# Tuning an antibody against Bacillus Hfq

The target is the RNA-binding protein Hfq from Bacillus: MRITRQNSQDEYYEQLKQKKENVIIIFKNGFRISGQVIGIDRFTVLLMVNGKQQLIYKNAISTLTTY

The starting binder is an antibody Fv: VH: QVQLVQSGAEVKKPGSSVKVSCKASGGSFRIHYAGWVRQAPGQGLEWVGSVLPIIDATNYARKFQGRVTITADKSSNIAYMELTSLRFEDTAVYYCARDYFDPNAPKEYPGGATLEVWGQGTTVTVSS VL: QSALTQPPSASGSPGQSVTISCTGTYNDIGGTNYVSWYQQHAGKVPKLMIFEVSKRPSGVPDRFSGSKSGNTASLTVSGLQAEDEADYYCSSFDKKDLHLVFGGGTKLTVL

Here is the predicted structure of the unmutated complex.
Amino acid sequence: MRITRQNSQDEYYEQLKQKKENVIIIFKNGFRISGQVIGIDRFTVLLMVNGKQQLIYKNAISTLTTY
Amino acid sequence: QVQLVQSGAEVKKPGSSVKVSCKASGGSFRIHYAGWVRQAPGQGLEWVGSVLPIIDATNYARKFQGRVTITADKSSNIAYMELTSLRFEDTAVYYCARDYFDPNAPKEYPGGATLEVWGQGTTVTVSS
Amino acid sequence: QSALTQPPSASGSPGQSVTISCTGTYNDIGGTNYVSWYQQHAGKVPKLMIFEVSKRPSGVPDRFSGSKSGNTASLTVSGLQAEDEADYYCSSFDKKDLHLVFGGGTKLTVL
Repeated sequence: MRITRQNSQDEYYEQLKQKKENVIIIFKNGFRISGQVIGIDRFTVLLMVNGKQQLIYKNAISTLTTY
Repeated sequence: QVQLVQSGAEVKKPGSSVKVSCKASGGSFRIHYAGWVRQAPGQGLEWVGSVLPIIDATNYARKFQGRVTITADKSSNIAYMELTSLRFEDTAVYYCARDYFDPNAPKEYPGGATLEVWGQGTTVTVSS
Repeated sequence: QSALTQPPSASGSPGQSVTISCTGTYNDIGGTNYVSWYQQHAGKVPKLMIFEVSKRPSGVPDRFSGSKSGNTASLTVSGLQAEDEADYYCSSFDKKDLHLVFGGGTKLTVL
């Protein structure tokens, strides 16, 4: 069994969810989105954006920052 | 307040190259698109291209593909536009601009759709 | 290619309203909300007046308004003042290719 970098990413996402901070997601296509992480699963991040939920697949994300 | 200050006017011969710089103060281009727009004498605005420095993503208008390179320095405080194989019709004022993006306002921001802050322009004259 | 058509000129008297059109295709205007308007006084840099069809940046008077219907976006300047005399450019954004396109510009004259 391997518990490695994936678990560290999951911990980072959970920390962002707990803090309810705005995050900036830079998509691979160059779009940017700002919102709060409200849910996470193996393949997705659920973001609250202007009162609406958006489900984002992790493989579409180029960079995530809290800046 | 973010301000954009561009490099000075250039006079170039046909076939040469020009590199215009655009320095941001009071902010950066790190998570903002730096766009380049030109305006030939007596003509309208023409989009040249853009860069998003944090992921080094570039987009060039089809007309300039192959002749233009848009970059940013490592600090993302300076954007550059280099145009090669200059022609007389490249004579124009070249503007840099930073797009609208508020990281504290939750919403989707398309890439470079809204050019909020503009530099003063750099006149490039191509003359023999 | 330049796909946005603006009238080359428009005019109005002080205090009146003027509407400047910007016509494209479904891909340019009708199917997107990424339409902006820029004001440029002679010899000056462009200034963002309207974005996302109808939104005003801070500091832009509410007498500047934007709308769209079908494939045509419109900028309306009400309560026309002498300082509104300028060139006005619309732009659209193709989010598929991340390309920005400008209209040809409209010279607004205040009579």

The site centers on Hfq's strand residues Phe31 and Arg32, near the hydrophobic Ile24, Ile26 and Val49. Heavy-chain CDR-H3 supplies much of the starting contact. Numbering runs sequentially along each chain. All structures and outcomes here are computed predictions rather than experimental measurements.

## Heavy-chain I55Y and F101L

Heavy-chain Ile55 in CDR-H2 rests on Hfq's Ile26, while Phe101 in CDR-H3 lies against Hfq's Ile24 and Arg32. What happens when the first grows and the second shrinks?

The pair is predicted to weaken binding greatly and is dropped. No reliable pose emerges, so the new contacts are unknown. Crowding by tyrosine or loss of the phenylalanine ring could be responsible.

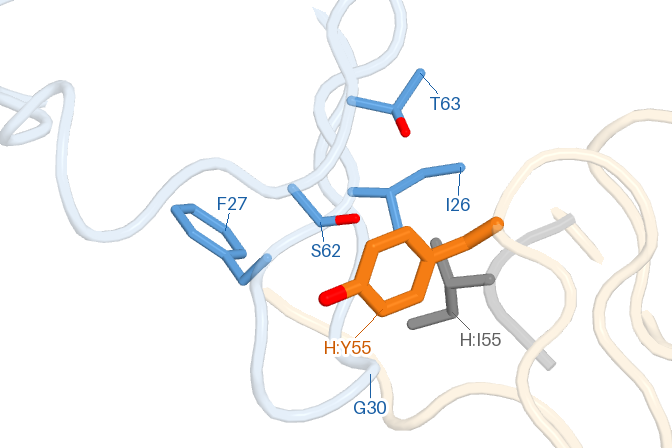
Heavy-chain I55Y, with the old side chain gray, the new one orange, and Hfq's Ile26, Phe27, Gly30, Ser62 and Thr63 blue. The close-ups each come from a single predicted structure, whose polar contacts are dashed; the text follows the consensus of the predictions, so the two can differ.

## Heavy-chain P106G

Heavy-chain Pro106 in CDR-H3 leans on Hfq's Val49. How does flexible glycine compare?

The modelled interaction gets stronger, making this the best design so far. The Gly106 backbone hydrogen-bonds to Hfq's Gln54, heavy-chain Glu108 reaches Hfq's Phe27, and light-chain Tyr34 meets Hfq's Phe31. Heavy-chain Tyr33, Leu52 and Ile54 each give up a contact. Removing the proline ring probably lets the loop settle differently.

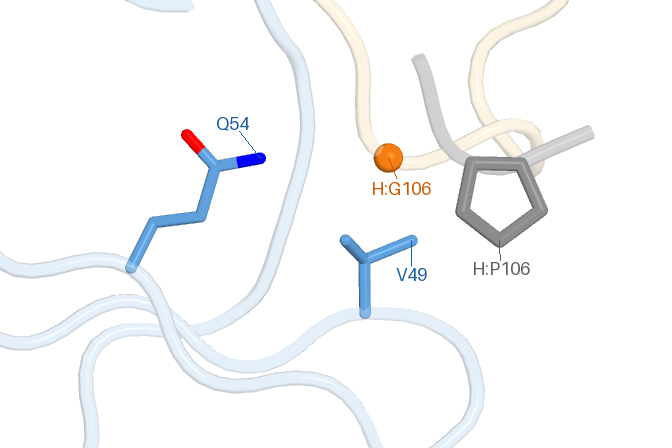
Heavy-chain P106G beside Hfq's Val49 and Gln54, with the old binder superimposed on the new pose.

## Heavy-chain Y109S and light-chain Y34M

Heavy-chain Tyr109 in CDR-H3 pairs backbones with Hfq's Arg32, and light-chain Tyr34 in CDR-L1 touches Hfq's Phe31. What follows from replacing both rings?

This design ranks lower and is set aside. Ser109 keeps the backbone hydrogen bond, but Met34 makes no lasting contact with Hfq. Lost aromatic packing is a plausible cause, though either mutation could contribute.

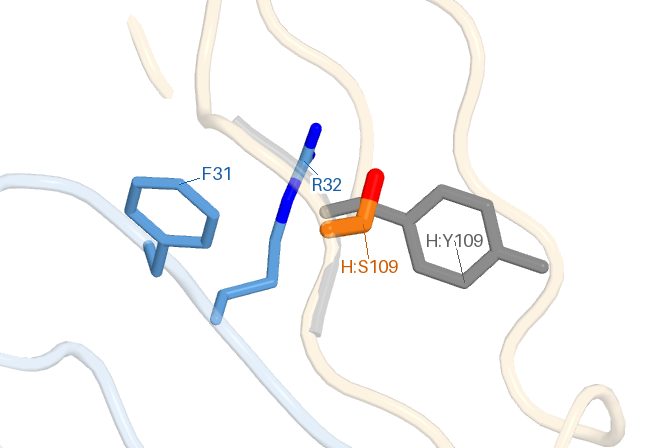
Heavy-chain Y109S with Hfq's Phe31 and Arg32.

## Heavy-chain A105S and light-chain Y34F

Heavy-chain Ala105 in CDR-H3 grazes Hfq's Lys52, while light-chain Tyr34 sits against Hfq's Phe31. What if the first gains a hydroxyl and the second loses one?

The result is predicted to bind better, and both mutations are kept. Ser105 only brushes Hfq's Val49. Light-chain Phe34 stays on Hfq's Phe31, now joined by light-chain Phe93. A snugger aromatic cluster may explain the gain, but neither mutation is tested alone.

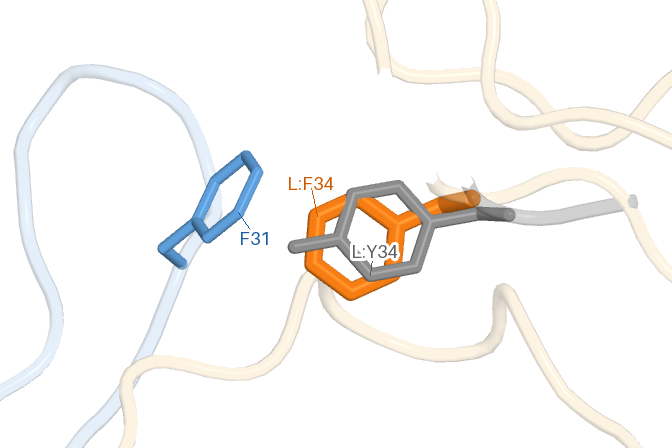
Light-chain Y34F next to Hfq's Phe31.

## Heavy-chain I31V and D99S

Heavy-chain Ile31 in CDR-H1 contacts Hfq's Ile24 and Tyr67, and its backbone hydrogen-bonds to Hfq's Arg32. Asp99 in CDR-H3 forms a salt bridge with that arginine. How do smaller residues fare?

The modelled interaction gets much weaker, so neither is kept. Val31 preserves the isoleucine's contacts, but Ser99 hardly reaches the arginine, and heavy-chain Phe101 loses Hfq's Ile33. The missing charge pair is the likeliest cause, although this step does not isolate it.

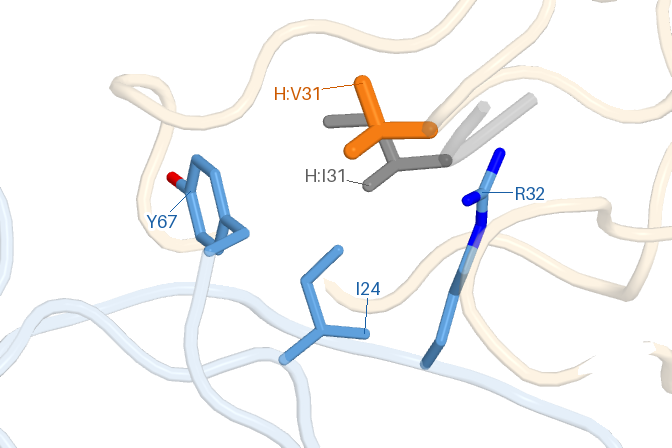
Heavy-chain I31V among Hfq's Ile24, Arg32 and Tyr67.

## Heavy-chain Y33Q

Heavy-chain Tyr33 in CDR-H1 lies against Hfq's Arg32. What does glutamine do there?

It is predicted to weaken binding, and tyrosine stays. Gln33 scarcely meets the arginine, and heavy-chain Ile55 loses contact with Hfq's Thr63. A broad ring probably supports arginine better than a flexible amide side chain does.

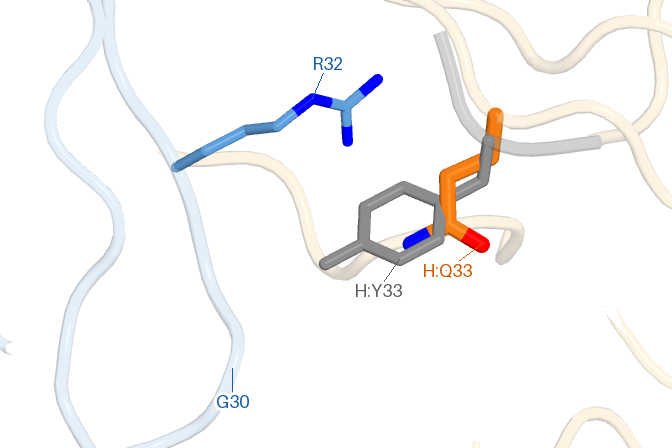
Heavy-chain Y33Q with Hfq's Gly30 and Arg32.

## Heavy-chain K107R

Heavy-chain Lys107 in CDR-H3 skims Hfq's Arg32 and Ile33. Does the choice of positive side chain matter?

The ranking is about the same, and lysine is retained. Arg107 makes the same glancing contacts, suggesting that neither side chain contributes much directly.

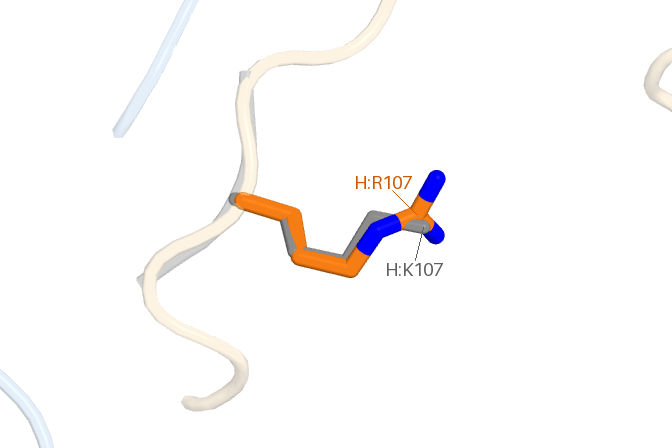
Heavy-chain K107R, with no Hfq residue near enough to draw.

## Heavy-chain Y109Q and P110W

In CDR-H3, heavy-chain Tyr109 bonds to the backbone of Hfq's Arg32, and Pro110 rests on Hfq's Phe31. What comes of glutamine and tryptophan here?

The design ranks far lower and is discarded. Gln109 keeps the backbone bond, Trp110 touches Hfq's Asn29 and Phe31, and heavy-chain Asn104 gains a backbone hydrogen bond to Hfq's Asn50. However, light-chain Phe93 and Leu98 lose Hfq's Phe31 and Asn29, respectively. Tryptophan may displace these neighbors, though losing the tyrosine could also matter.

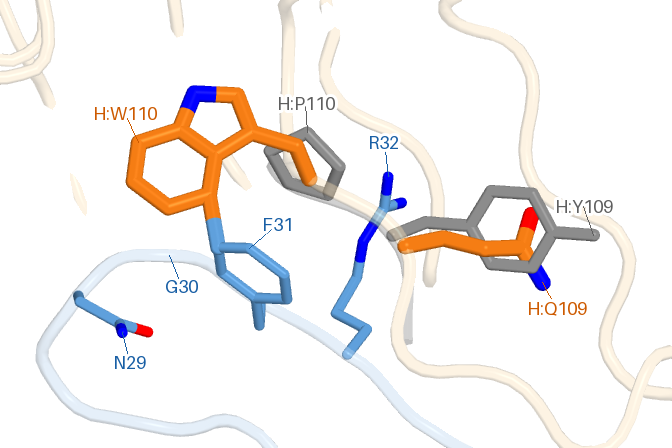
Heavy-chain P110W and Y109Q along Hfq's Asn29, Gly30, Phe31 and Arg32.

## Heavy-chain G111P

Heavy-chain Gly111 in CDR-H3 shares a backbone hydrogen bond with Hfq's Gly30. What is the effect of proline, which is rigid and lacks a backbone NH?

The mutation is predicted to strengthen binding and joins the best design so far. Pro111 trades the hydrogen bond for packing against Hfq's Gly30. Hfq's Arg32 regains contact with heavy-chain Leu52 and a hydrogen bond to the backbone of heavy-chain Pro110. Proline likely holds the loop in a shape that fits this strand.

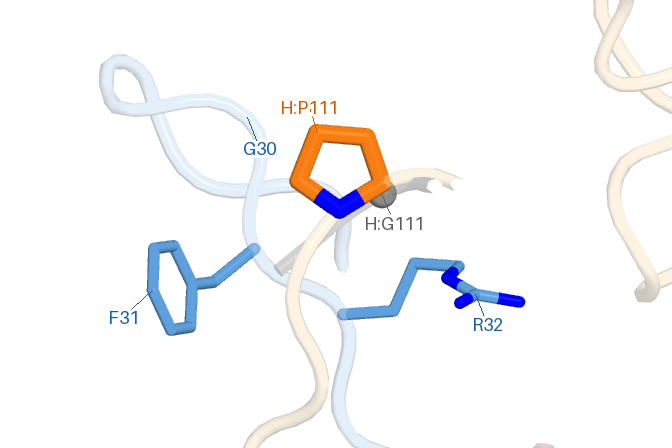
Heavy-chain G111P beside Hfq's Gly30, Phe31 and Arg32.

## Heavy-chain H32W and G106A

Heavy-chain His32 in CDR-H1 just brushes Hfq's Arg32, while the backbone of heavy-chain Gly106 bonds to Hfq's Gln54. What happens when both grow?

The modelled interaction gets weaker, and both are dropped. Trp32 reaches Hfq's Tyr67. Ala106 touches Hfq's Val49 and pairs backbones with Hfq's Asn50, but the bond to Gln54 is gone. That loss may outweigh the additions, though this step cannot separate the mutations.

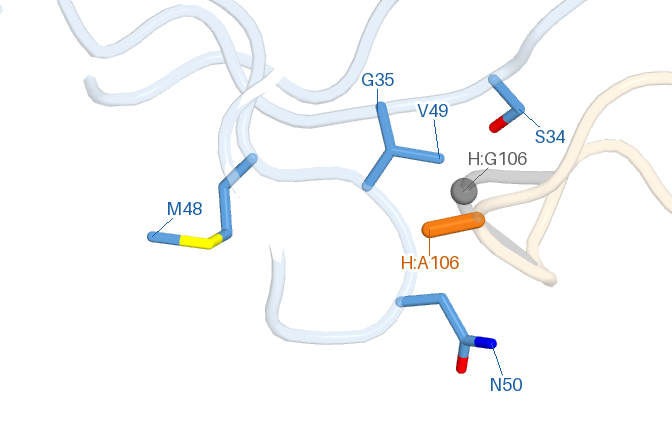
Heavy-chain G106A near Hfq's Met48, Val49 and Asn50, with the old binder superimposed on the new pose.

## Light-chain L98R

Light-chain Leu98 in CDR-L3 makes only faint contact with Hfq's Asn29. What does a long, charged arginine change?

Predicted binding is essentially unchanged, so leucine stays. Arg98 lies against Hfq's Asn29 and hydrogen-bonds to the target backbone at Lys28 and Asn29. The cost of ordering arginine and stripping away its water may cancel those gains.

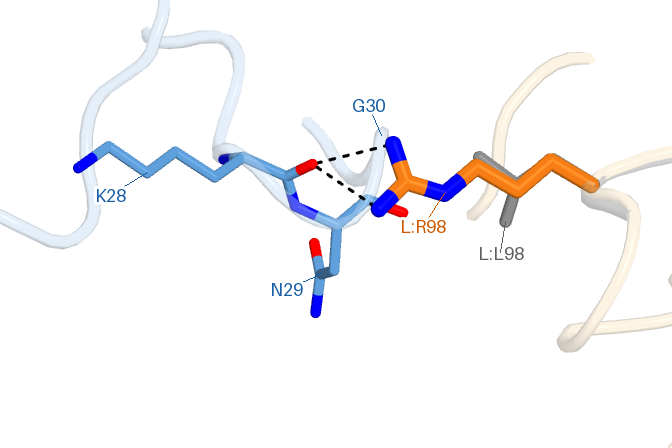
Light-chain L98R with Hfq's Lys28, Asn29 and Gly30.

## Heavy-chain E108V and light-chain L98R

Heavy-chain Glu108 in CDR-H3 nestles against Hfq's Phe27, Phe31 and Ile33, while light-chain Leu98 grazes Hfq's Asn29. How do valine and arginine fare together?

They rank about level with the best design so far and are not adopted. Val108 touches the same residues, Arg98 repeats its bonds, and heavy-chain Leu52 loses Hfq's Arg32. Packing may matter more than charge at heavy-chain position 108, though opposing effects could be hidden.

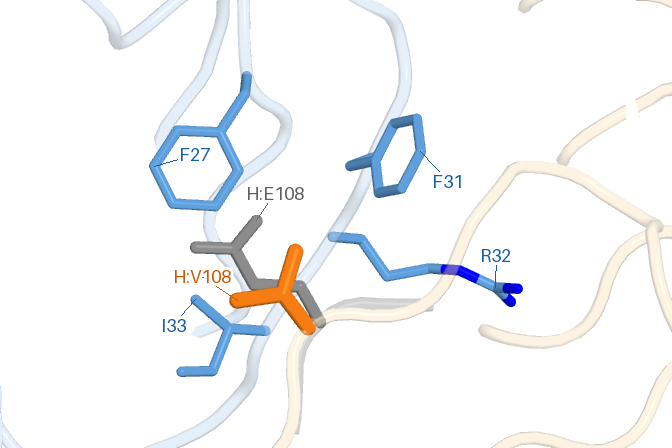
Heavy-chain E108V among Hfq's Phe27, Phe31, Arg32 and Ile33.

## Heavy-chain Y109W

Heavy-chain Tyr109 meets Hfq's Arg32 backbone to backbone. Does a larger ring make a difference?

This variant is predicted to bind worse, and tyrosine remains. Trp109 keeps the same hydrogen bond, so the contacts do not explain the decline.

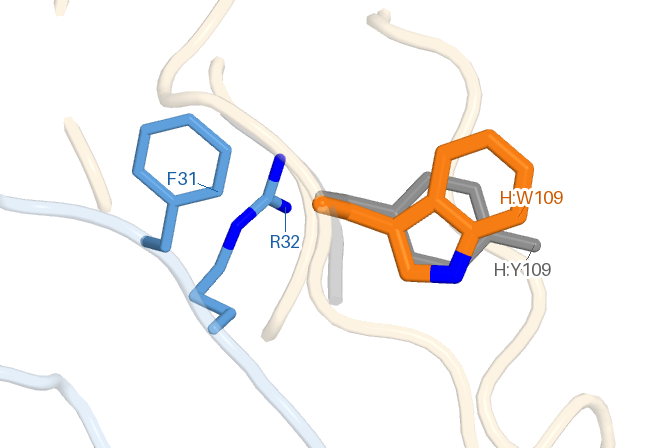
Heavy-chain Y109W next to Hfq's Phe31 and Arg32.

## Heavy-chain N104K

Heavy-chain Asn104 in CDR-H3 lightly touches Hfq's Val49 and Asn50. What does a positive charge do here?

The ranking hardly moves, and asparagine is retained. Lys104 stays just as peripheral to those uncharged residues, which probably offer it little.

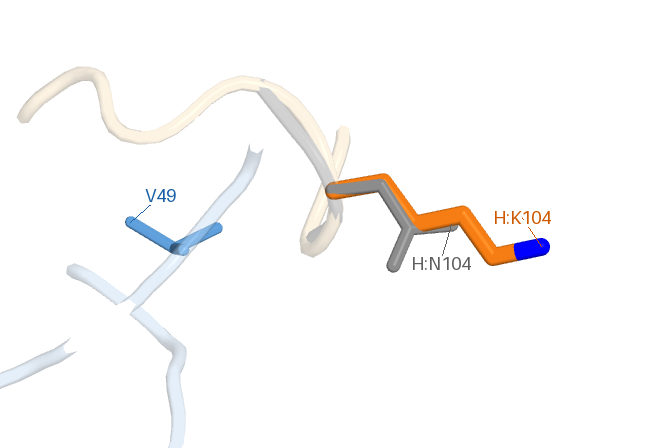
Heavy-chain N104K near Hfq's Val49.

## Heavy-chain G106A

Heavy-chain Gly106 hydrogen-bonds through its backbone to Hfq's Gln54. What does alanine do without the accompanying H32W?

Alone, it is predicted to weaken binding, so glycine stays. Ala106 presses against Hfq's Val49, Lys52 and Gln54 but lacks the hydrogen bond. Proline lacks it too, suggesting that glycine permits a backbone placement that these larger residues hinder.

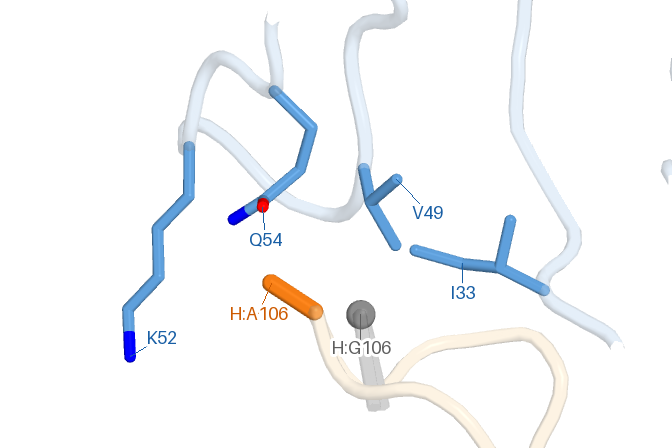
Heavy-chain G106A with Hfq's Ile33, Val49, Lys52 and Gln54.

## The resulting design

The overall best carries heavy-chain A105S, P106G and G111P with light-chain Y34F. It is predicted to bind far better than the start, with a confidently modelled interface.

Its sequence is: VH: QVQLVQSGAEVKKPGSSVKVSCKASGGSFRIHYAGWVRQAPGQGLEWVGSVLPIIDATNYARKFQGRVTITADKSSNIAYMELTSLRFEDTAVYYCARDYFDPNSGKEYPPGATLEVWGQGTTVTVSS VL: QSALTQPPSASGSPGQSVTISCTGTYNDIGGTNFVSWYQQHAGKVPKLMIFEVSKRPSGVPDRFSGSKSGNTASLTVSGLQAEDEADYYCSSFDKKDLHLVFGGGTKLTVL

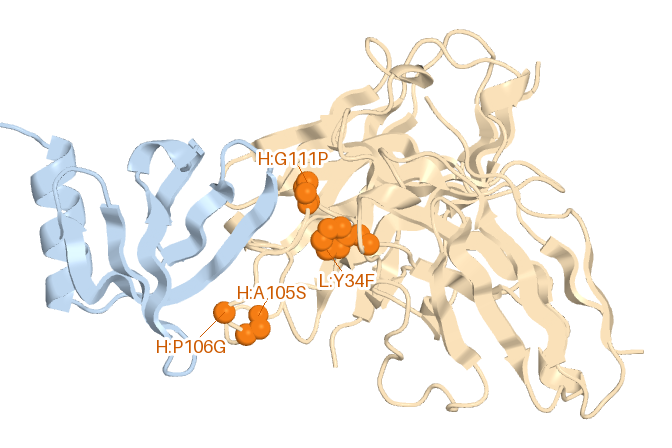
The whole final complex, with Hfq pale blue, the antibody pale orange, and side chains that differ from the start as orange spheres.

## What Hfq wants from a binder

The predictions favor surrounding Hfq's Arg32 with a negative charge at heavy-chain position 99, aromatic rings at 33 and 101, and backbone hydrogen bonds from 31, 109 and 110. Of those charged and aromatic partners, only Tyr33 is tested alone. Nearby, heavy-chain Ile31, Leu52, Ile54 and Ile55 provide hydrophobic cover across Hfq's Ile24, Ile26, Thr63, Thr65 and Tyr67.

Around Hfq's Phe31, the favored arrangement combines compact heavy-chain Pro110 with light-chain Phe34 and Phe93, while heavy-chain position 108 appears to accept glutamate or valine. In CDR-H3, the predictions prefer glycine at 106, tyrosine at 109 and proline at 111.

They argue against removing the arginine's partners, crowding the aromatic cluster, or placing alanine or proline at heavy-chain position 106. Basic substitutions at heavy-chain 104 and 107 or light-chain 98 bring no predicted gain, even when they add hydrogen bonds.